Student: The target, a PE family protein from Actinokineospora iranica, offers a long, greasy helical surface bordered by charged side chains. A binder has to cover the hydrocarbon while accommodating those charges, and the candidate is a 78-residue minibinder with two helices.

The target sequence is MGSPEWRHEQADAAGRWRASLGQLRDRADNLDASVVLAAREIDRQPTEKAREHYLDMLVKLTHVADGVRALVDGEMERVGVRLESIRNFDPDASGESASG

The starting binder is MDYQEKLEKLEERMSRREEKEIELLKKIEKMLKSEDPSEGKIRKSDEELQEMVDDPEKDYEELKAILEEAREEDEEAL

Structure prediction before any mutation:
Amino acid sequence: MGSPEWRHEQADAAGRWRASLGQLRDRADNLDASVVLAAREIDRQPTEKAREHYLDMLVKLTHVADGVRALVDGEMERVGVRLESIRNFDPDASGESASG
Amino acid sequence: MDYQEKLEKLEERMSRREEKEIELLKKIEKMLKSEDPSEGKIRKSDEELQEMVDDPEKDYEELKAILEEAREEDEEAL
Repeated sequence: MGSPEWRHEQADAAGRWRASLGQLRDRADNLDASVVLAAREIDRQPTEKAREHYLDMLVKLTHVADGVRALVDGEMERVGVRLESIRNFDPDASGESASG
Repeated sequence: MDYQEKLEKLEERMSRREEKEIELLKKIEKMLKSEDPSEGKIRKSDEELQEMVDDPEKDYEELKAILEEAREEDEEAL
């Protein structure tokens, strides 16, 4: 039942999925890095009213970045478990072994 | 349902907004280094930051929904 071809198709699809997840994680990392730099500059120059507003909003952006990374990391783990299951669970037992 | 395309579209949207976010944060940094920021500039920058927070929060919720729907589809196939 085309198990080597099916396994390659699953691996290719998972590869594209993981690549997109990695890119999303990169977006969160870049946002967080920019926010941290901005927060340090704002804290160093304590203009009263504007500082409070900007710091509050920067904290919200940090929470978004944390959330995105958590979603990506969890999905990366789930995909890894699925790929391992596909590799170990070969319904035809005709994978890359020489038996086939 | 093409969840791979949904992830790619989401990443593109986040990437495009990344440039706007960097530029806005740089404007705020320059304004804070100014010794005489006007109240109008402060209020306008706050409004832009609030819009900037709303859009990423929507992206997070969309990512969450995409991953949940993709997971549900996988479970139905089992």

Tutor: All structures and binding changes here are computed, not measured in a lab. Each trial mutates the parent, meaning the best binder so far.

Student: Trial 1 makes S15→Y, V53→M and Y60→S. Binder S15 grazes target R27, V53 rests on target M57, K60 and L61, and Y60 covers target G67, V68 and L71. Is the change neutral for binding?

Tutor: No, it is predicted to be very detrimental. No reliable pose emerges, so the new contacts are unknown. Serine may be too short to cover the patch beneath Y60, but the three mutations cannot be separated.

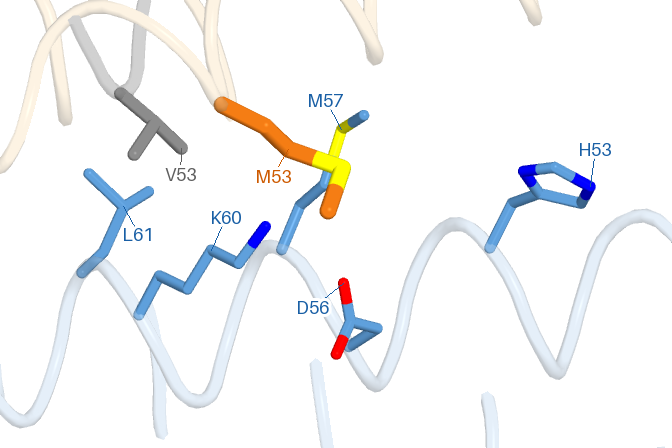
V53→M is overlaid on the parent's pose near target M57, K60 and L61, with the old side chain gray, the new one orange and target residues blue. Each close-up shows one of several predicted models, with close polar atoms joined by dashes; the text goes by what most predictions agree on, which may be fewer bonds.

Student: Trial 2 pairs S15→T, beside target R27, with R71→K, where the arginine lies against the similarly charged target R78. Tighter, looser or the same?

Tutor: Much looser, by prediction. T15 and K71 keep those neighbors, while binder L32 leaves target Y54 and binder E57 leaves target V64. These modest shifts do not explain so large a drop.

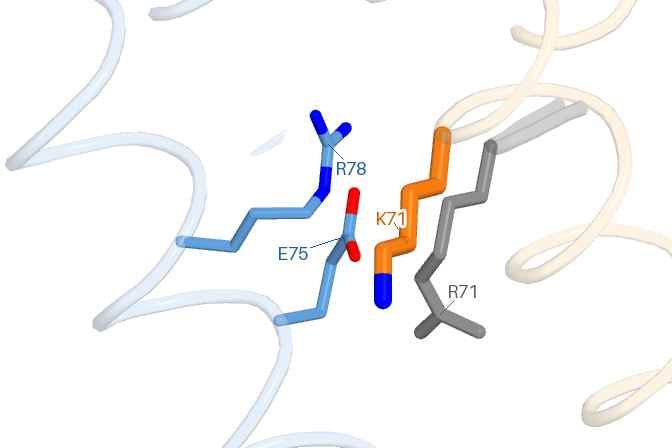
R71→K is shown beside target E75 and R78.

Student: Trial 3 makes E11→L and K33→R. E11 touches target Q23 and L24 and forms a salt bridge with target R27; K33 forms one with target E41. Is this a weaker or stronger partner?

Tutor: Apparently neither, in the model, so the parent stays. L11 touches all three target residues, and R33 keeps its bridge but nears the positive target R44. Packing against the hydrocarbon stem of R27 may offset the lost charge pair.

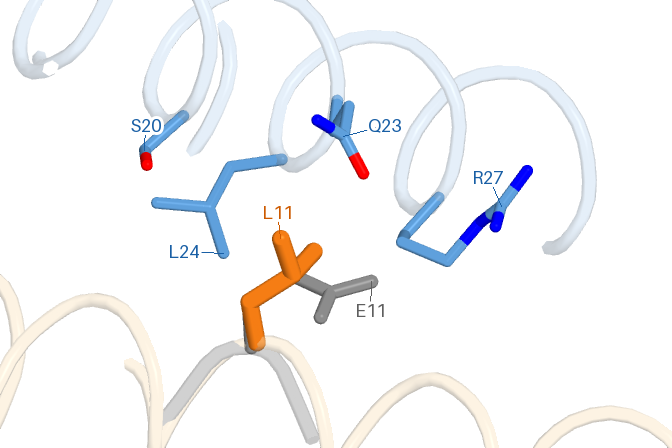
E11→L is shown with target Q23, L24 and R27.

Student: Trial 4 makes K41→V and V53→G. Binder K41 has no lasting contact, whereas V53 sits on target M57, K60 and L61. How does binding compare with the parent's?

Tutor: It is predicted to be weaker. V41 only brushes target Y54, and G53 loses its hold on the target. Glycine removes a hydrophobic side chain and tends to loosen helices, either of which could contribute.

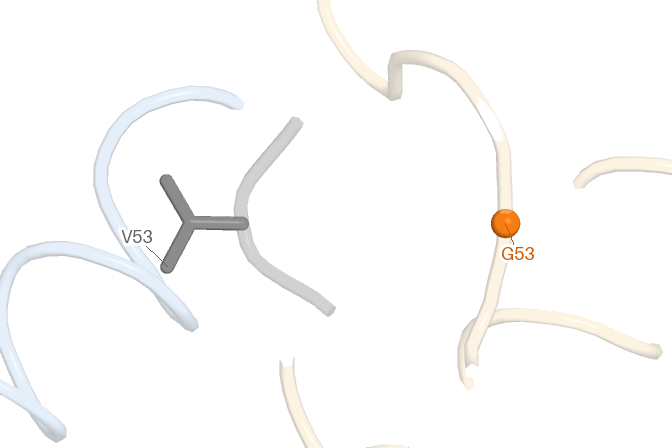
V53→G is shown with the parent overlaid on the new pose and no target residue near enough to draw.

Student: Trial 5 makes Y60→W and L63→I, where both original residues touch target V68 and L71. True or false: variant and parent bind about equally?

Tutor: False; predicted binding is far worse, with no dependable pose. Both replacements are hydrophobic, so shape may be the trouble: tryptophan is bulkier, and isoleucine branches closer to the backbone.

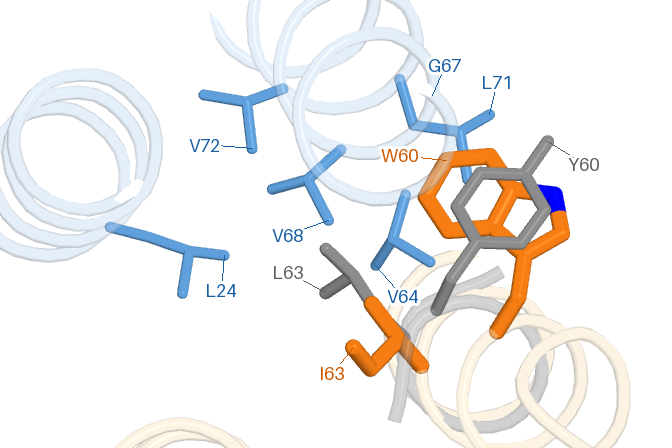
Y60→W and L63→I are shown near target V64, G67, V68 and L71.

Student: Trial 6 makes E11→D, L32→Y and Y60→K. E11 pairs with target R27, L32 touches target I42 and Y54, and Y60 covers target G67, V68 and L71. Is this neutral?

Tutor: Yes, about neutral in the prediction, and the parent stays. D11 keeps the salt bridge, Y32 skims target Q45, and binder I28 loses target Y54. Binder K60 lies along target V64, G67 and V68, suggesting that lysine's long stem can stand in for the ring.

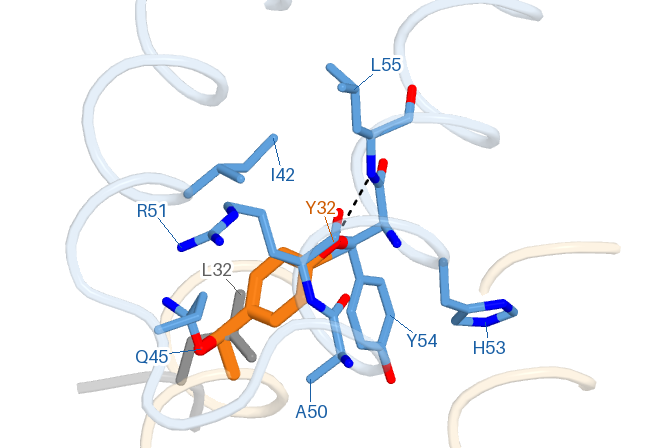
L32→Y is shown near target I42, Q45 and Y54, with the parent overlaid on the new pose.

Student: Trial 7 combines E11→Y, at the bridge to target R27, with I28→A, against target Y54. What is the verdict on binding?

Tutor: Far looser, as modelled. Y11 touches target Q23 and R27 without a bridge, and A28 still reaches target Y54, though binder L32 no longer does. Similar losses are tolerated in trials 3 and 6, so the contacts leave this unexplained.

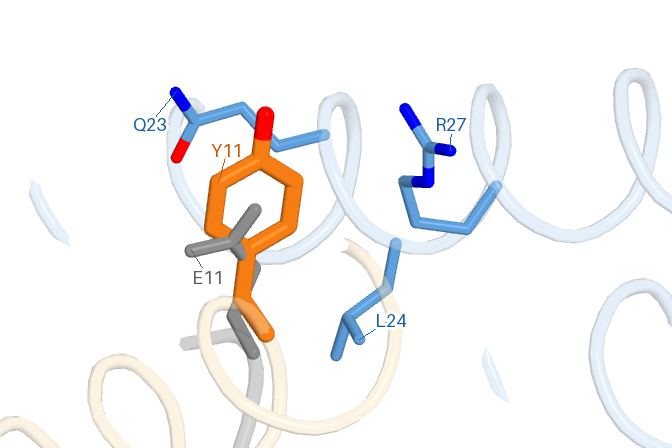
E11→Y is shown beside target Q23, L24 and R27.

Student: Trial 8 makes M31→V and D46→A. M31 leans on target Y54, and D46 hydrogen bonds to target H53. A weaker or stronger partner?

Tutor: Much weaker, it appears from the prediction. V31 has no stable contact, and A46 touches target H53 and Y54 without the hydrogen bond. That bond may help position the second helix, which also loses contacts with target M57, L61 and V64.

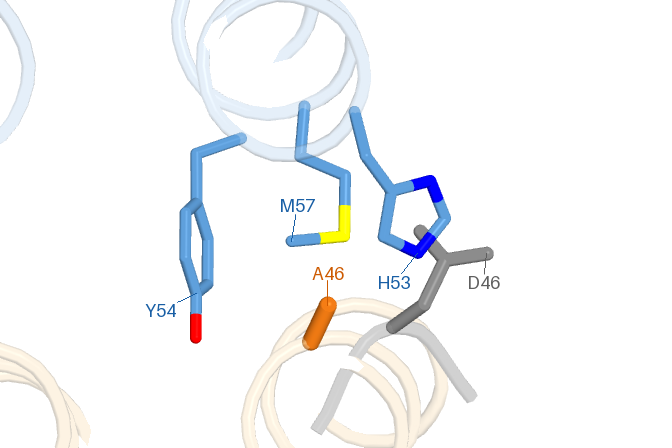
D46→A is shown with target H53, Y54 and M57.

Student: Trial 9 makes S15→T, E29→A and I42→K. Binder S15 and I42 graze target R27 and Y54 respectively, while E29 sits against the equally negative target E41. How does this variant bind?

Tutor: Far more weakly than the parent, the model predicts. Without a trustworthy pose, contacts cannot tell us which mutation is responsible.

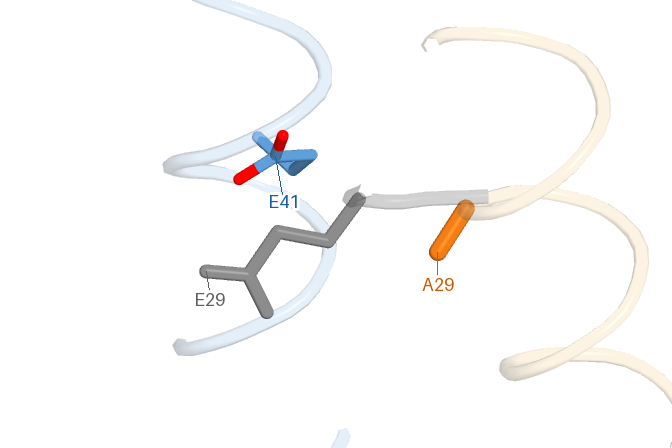
E29→A is shown beside target E41.

Student: Trial 10 combines S15→Y, at the edge of target R27, with L63→W, against target V68 and L71. Suppose I claim that binding stays about equal?

Tutor: False; it is computed to be far worse, again without a settled pose. Tryptophan may crowd a space suited to leucine, although S15→Y also appears in trial 1 and could share the blame.

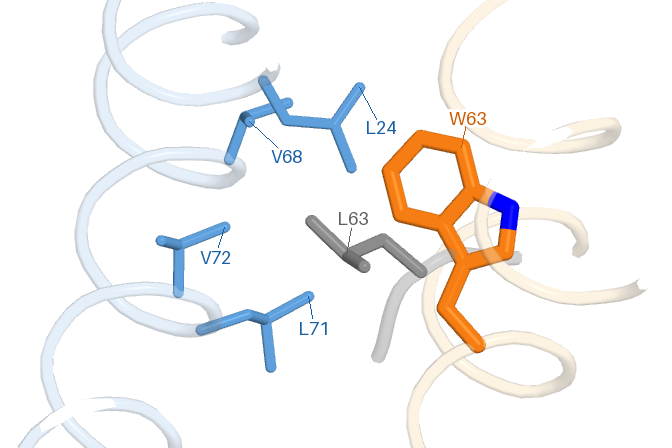
L63→W is shown among target L24, V68, L71 and V72.

Student: Trial 11 makes E29→A and K33→R. Both original residues touch target E41, the glutamate with a like charge and the lysine through a salt bridge. Is this neutral?

Tutor: No, it is predicted to be beneficial, and this variant becomes the parent. A29 nestles against target E41 and Y54. R33 keeps the bridge, adds a hydrogen bond to the backbone of target E41 and touches target I42, while binder L25 gains a backbone hydrogen bond to target Y54. Relieving repulsion plausibly allows a closer fit. Neither mutation yields a gain in its earlier combination, so the credit stays with the pair.

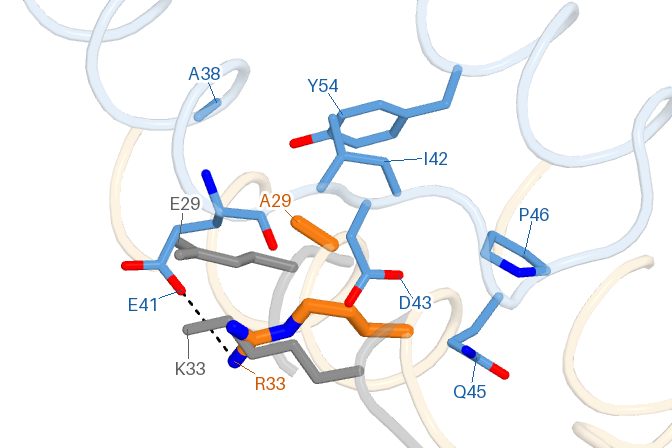
E29→A and K33→R are shown near target E41, I42 and Y54, with the earlier binder overlaid on the new pose.

Student: Trial 12 makes L49→G, P56→A and R71→K. L49 touches target Y54 and M57, P56 touches target L61 and V64, and R71 touches target R78. Tighter, looser or the same?

Tutor: Tighter, by prediction, so all three are carried forward. G49 only grazes target M57, A56 keeps target V64, and K71 keeps target R78. Binder L25 and I28 now reach target M57. Removing leucine may make room for the first helix, and replacing proline may steady the second, but neither effect is isolated.

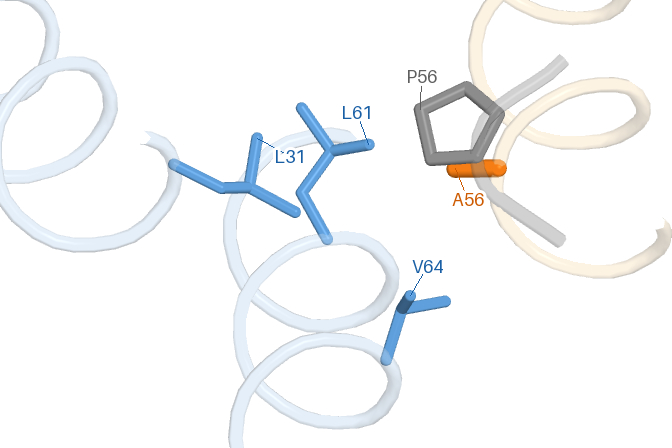
P56→A is shown with target L31, L61 and V64.

Student: Trial 13 makes Y3→P, I28→V and I42→K. Y3 touches target W17, I28 touches target Y54 and M57, and binder I42 has no persistent contact. Weaker or stronger?

Tutor: Apparently neither, as computed, so the parent stays. P3 and V28 retain those partners and K42 remains off the interface, which may explain the tolerance.

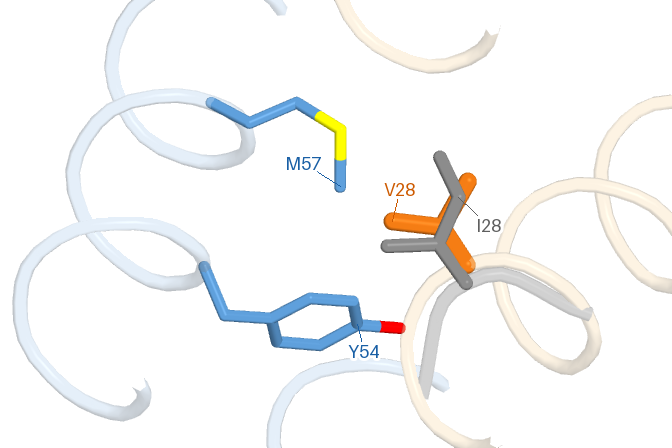
I28→V is shown beside target Y54 and M57.

Student: Trial 14 makes E11→Q, M14→Y and L78→V. E11 bridges to target R27, M14 lies against that same arginine, and binder L78 brushes target M1. How does binding compare?

Tutor: It is expected to be weaker than the parent's. Q11 hydrogen bonds to target Q23, Y14 turns to target L24 and V68, and V78 makes no lasting contact. Binder positions 11, 14 and 15 all give up packing against target R27, a plausible cost.

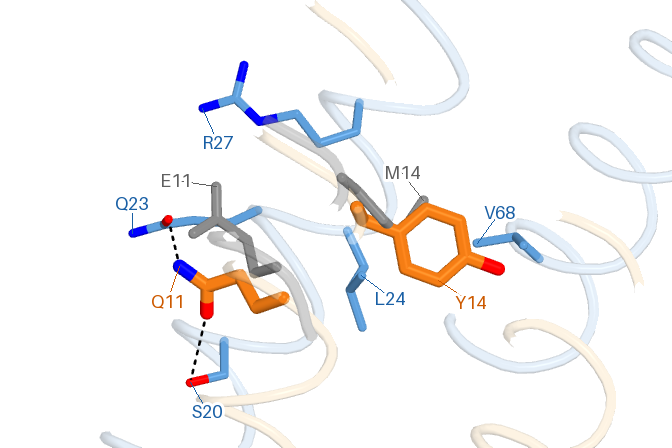
E11→Q and M14→Y are shown with target Q23, L24, R27 and V68.

Student: Trial 15 makes S15→T and I22→A. In this parent, S15 rests against target R27 and I22 against target S34. About equal binding: true or false?

Tutor: False; the variant is predicted to bind worse. Both replacements hardly reach those partners, and binder L25 loses target A38 and M57 while gaining target Y54. The middle of the first helix probably fits less snugly.

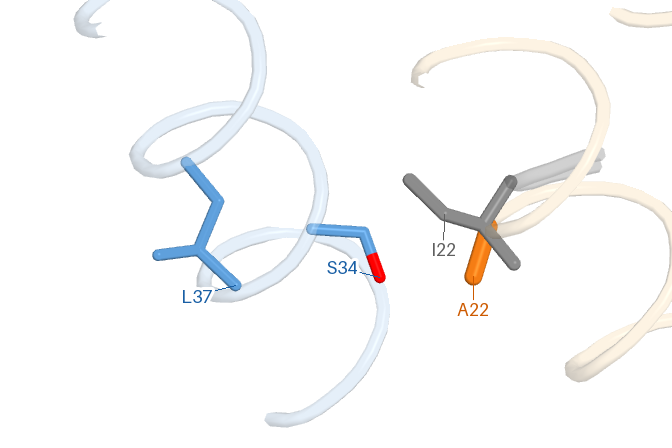
I22→A is shown near target S34 and L37.

Student: Trial 16 makes L7→Y, D46→Y and D74→V. L7 sits among target W17, S20, L21 and L24, D46 hydrogen bonds to target H53, and D74 bridges to target R78 and R82. Is this neutral?

Tutor: No, it is highly detrimental in the model. Y7 hydrogen bonds to the backbone of target S20, and Y46 to target D56. However, the H53 bond and both salt bridges vanish, as do binder Q4's bonds to the backbone of target R16 and W17. Those losses likely outweigh the gains.

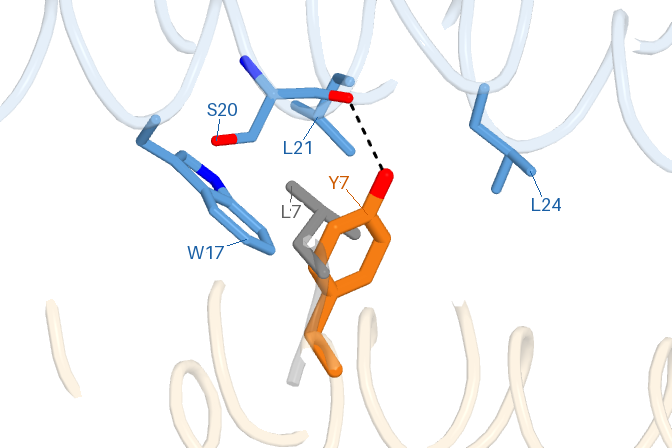
L7→Y is shown among target W17, S20, L21 and L24.

Student: Trial 17 makes L7→F, E8→H and L67→Y. L7 occupies that same patch, E8 skims target S20, and L67 touches target W17, L71 and E75. Your verdict?

Tutor: Much looser, by prediction. F7 loses target L21, Y67 gains it, and H8 has no stable partner. Binder Q4 again loses its bonds to the target backbone, suggesting that extra rings near target W17 displace this end of the binder.

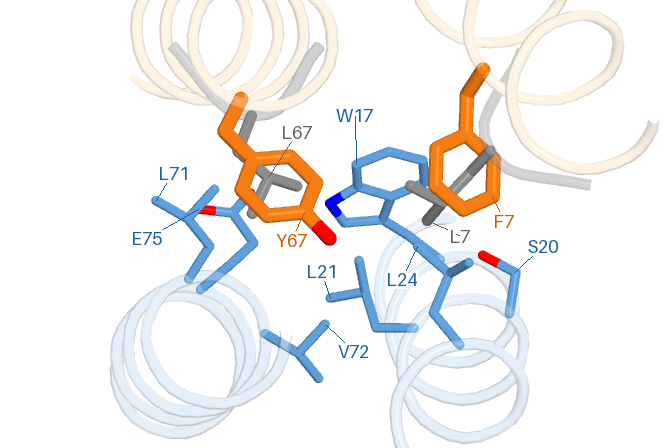
L7→F and L67→Y are shown around target W17, L21, L24 and L71.

Student: Which design is best overall?

Tutor: The one from trial 12, carrying E29→A, K33→R, L49→G, P56→A and R71→K. It is predicted to bind far better than the start, with a confidently modelled interface.

Its sequence is MDYQEKLEKLEERMSRREEKEIELLKKIAKMLRSEDPSEGKIRKSDEEGQEMVDDAEKDYEELKAILEEAKEEDEEAL

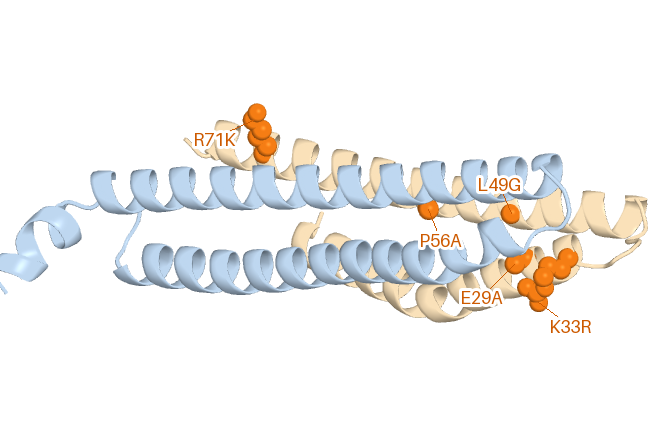
The final complex shows the target in pale blue and the binder in pale orange, with side chains that differ from the start as orange spheres.

Student: What does this target want from a binder?

Tutor: The predictions favor a continuous strip of mostly aliphatic side chains: binder L7 and L67 around target W17, I22 against target S34, L25 and V53 against target M57 and L61, and L63 against target V68 and L71. Binder position 60 seems to need the reach of tyrosine or lysine, while small residues at 29, 49 and 56 accompany the gains.

Along the edges, they favor binder Q4 bonding to the target backbone, E11 and E18 around target R27, R33 facing target E41, D46 at target H53, and D74 pairing with target R78 and R82. Leucine also appears tolerable at binder position 11.

Because the mutations come in groups, the warnings are inferences. The predictions argue against an acid facing target E41, aromatic rings at binder positions 7, 63 and 67, glycine at 53, and giving up the aspartates at 46 and 74.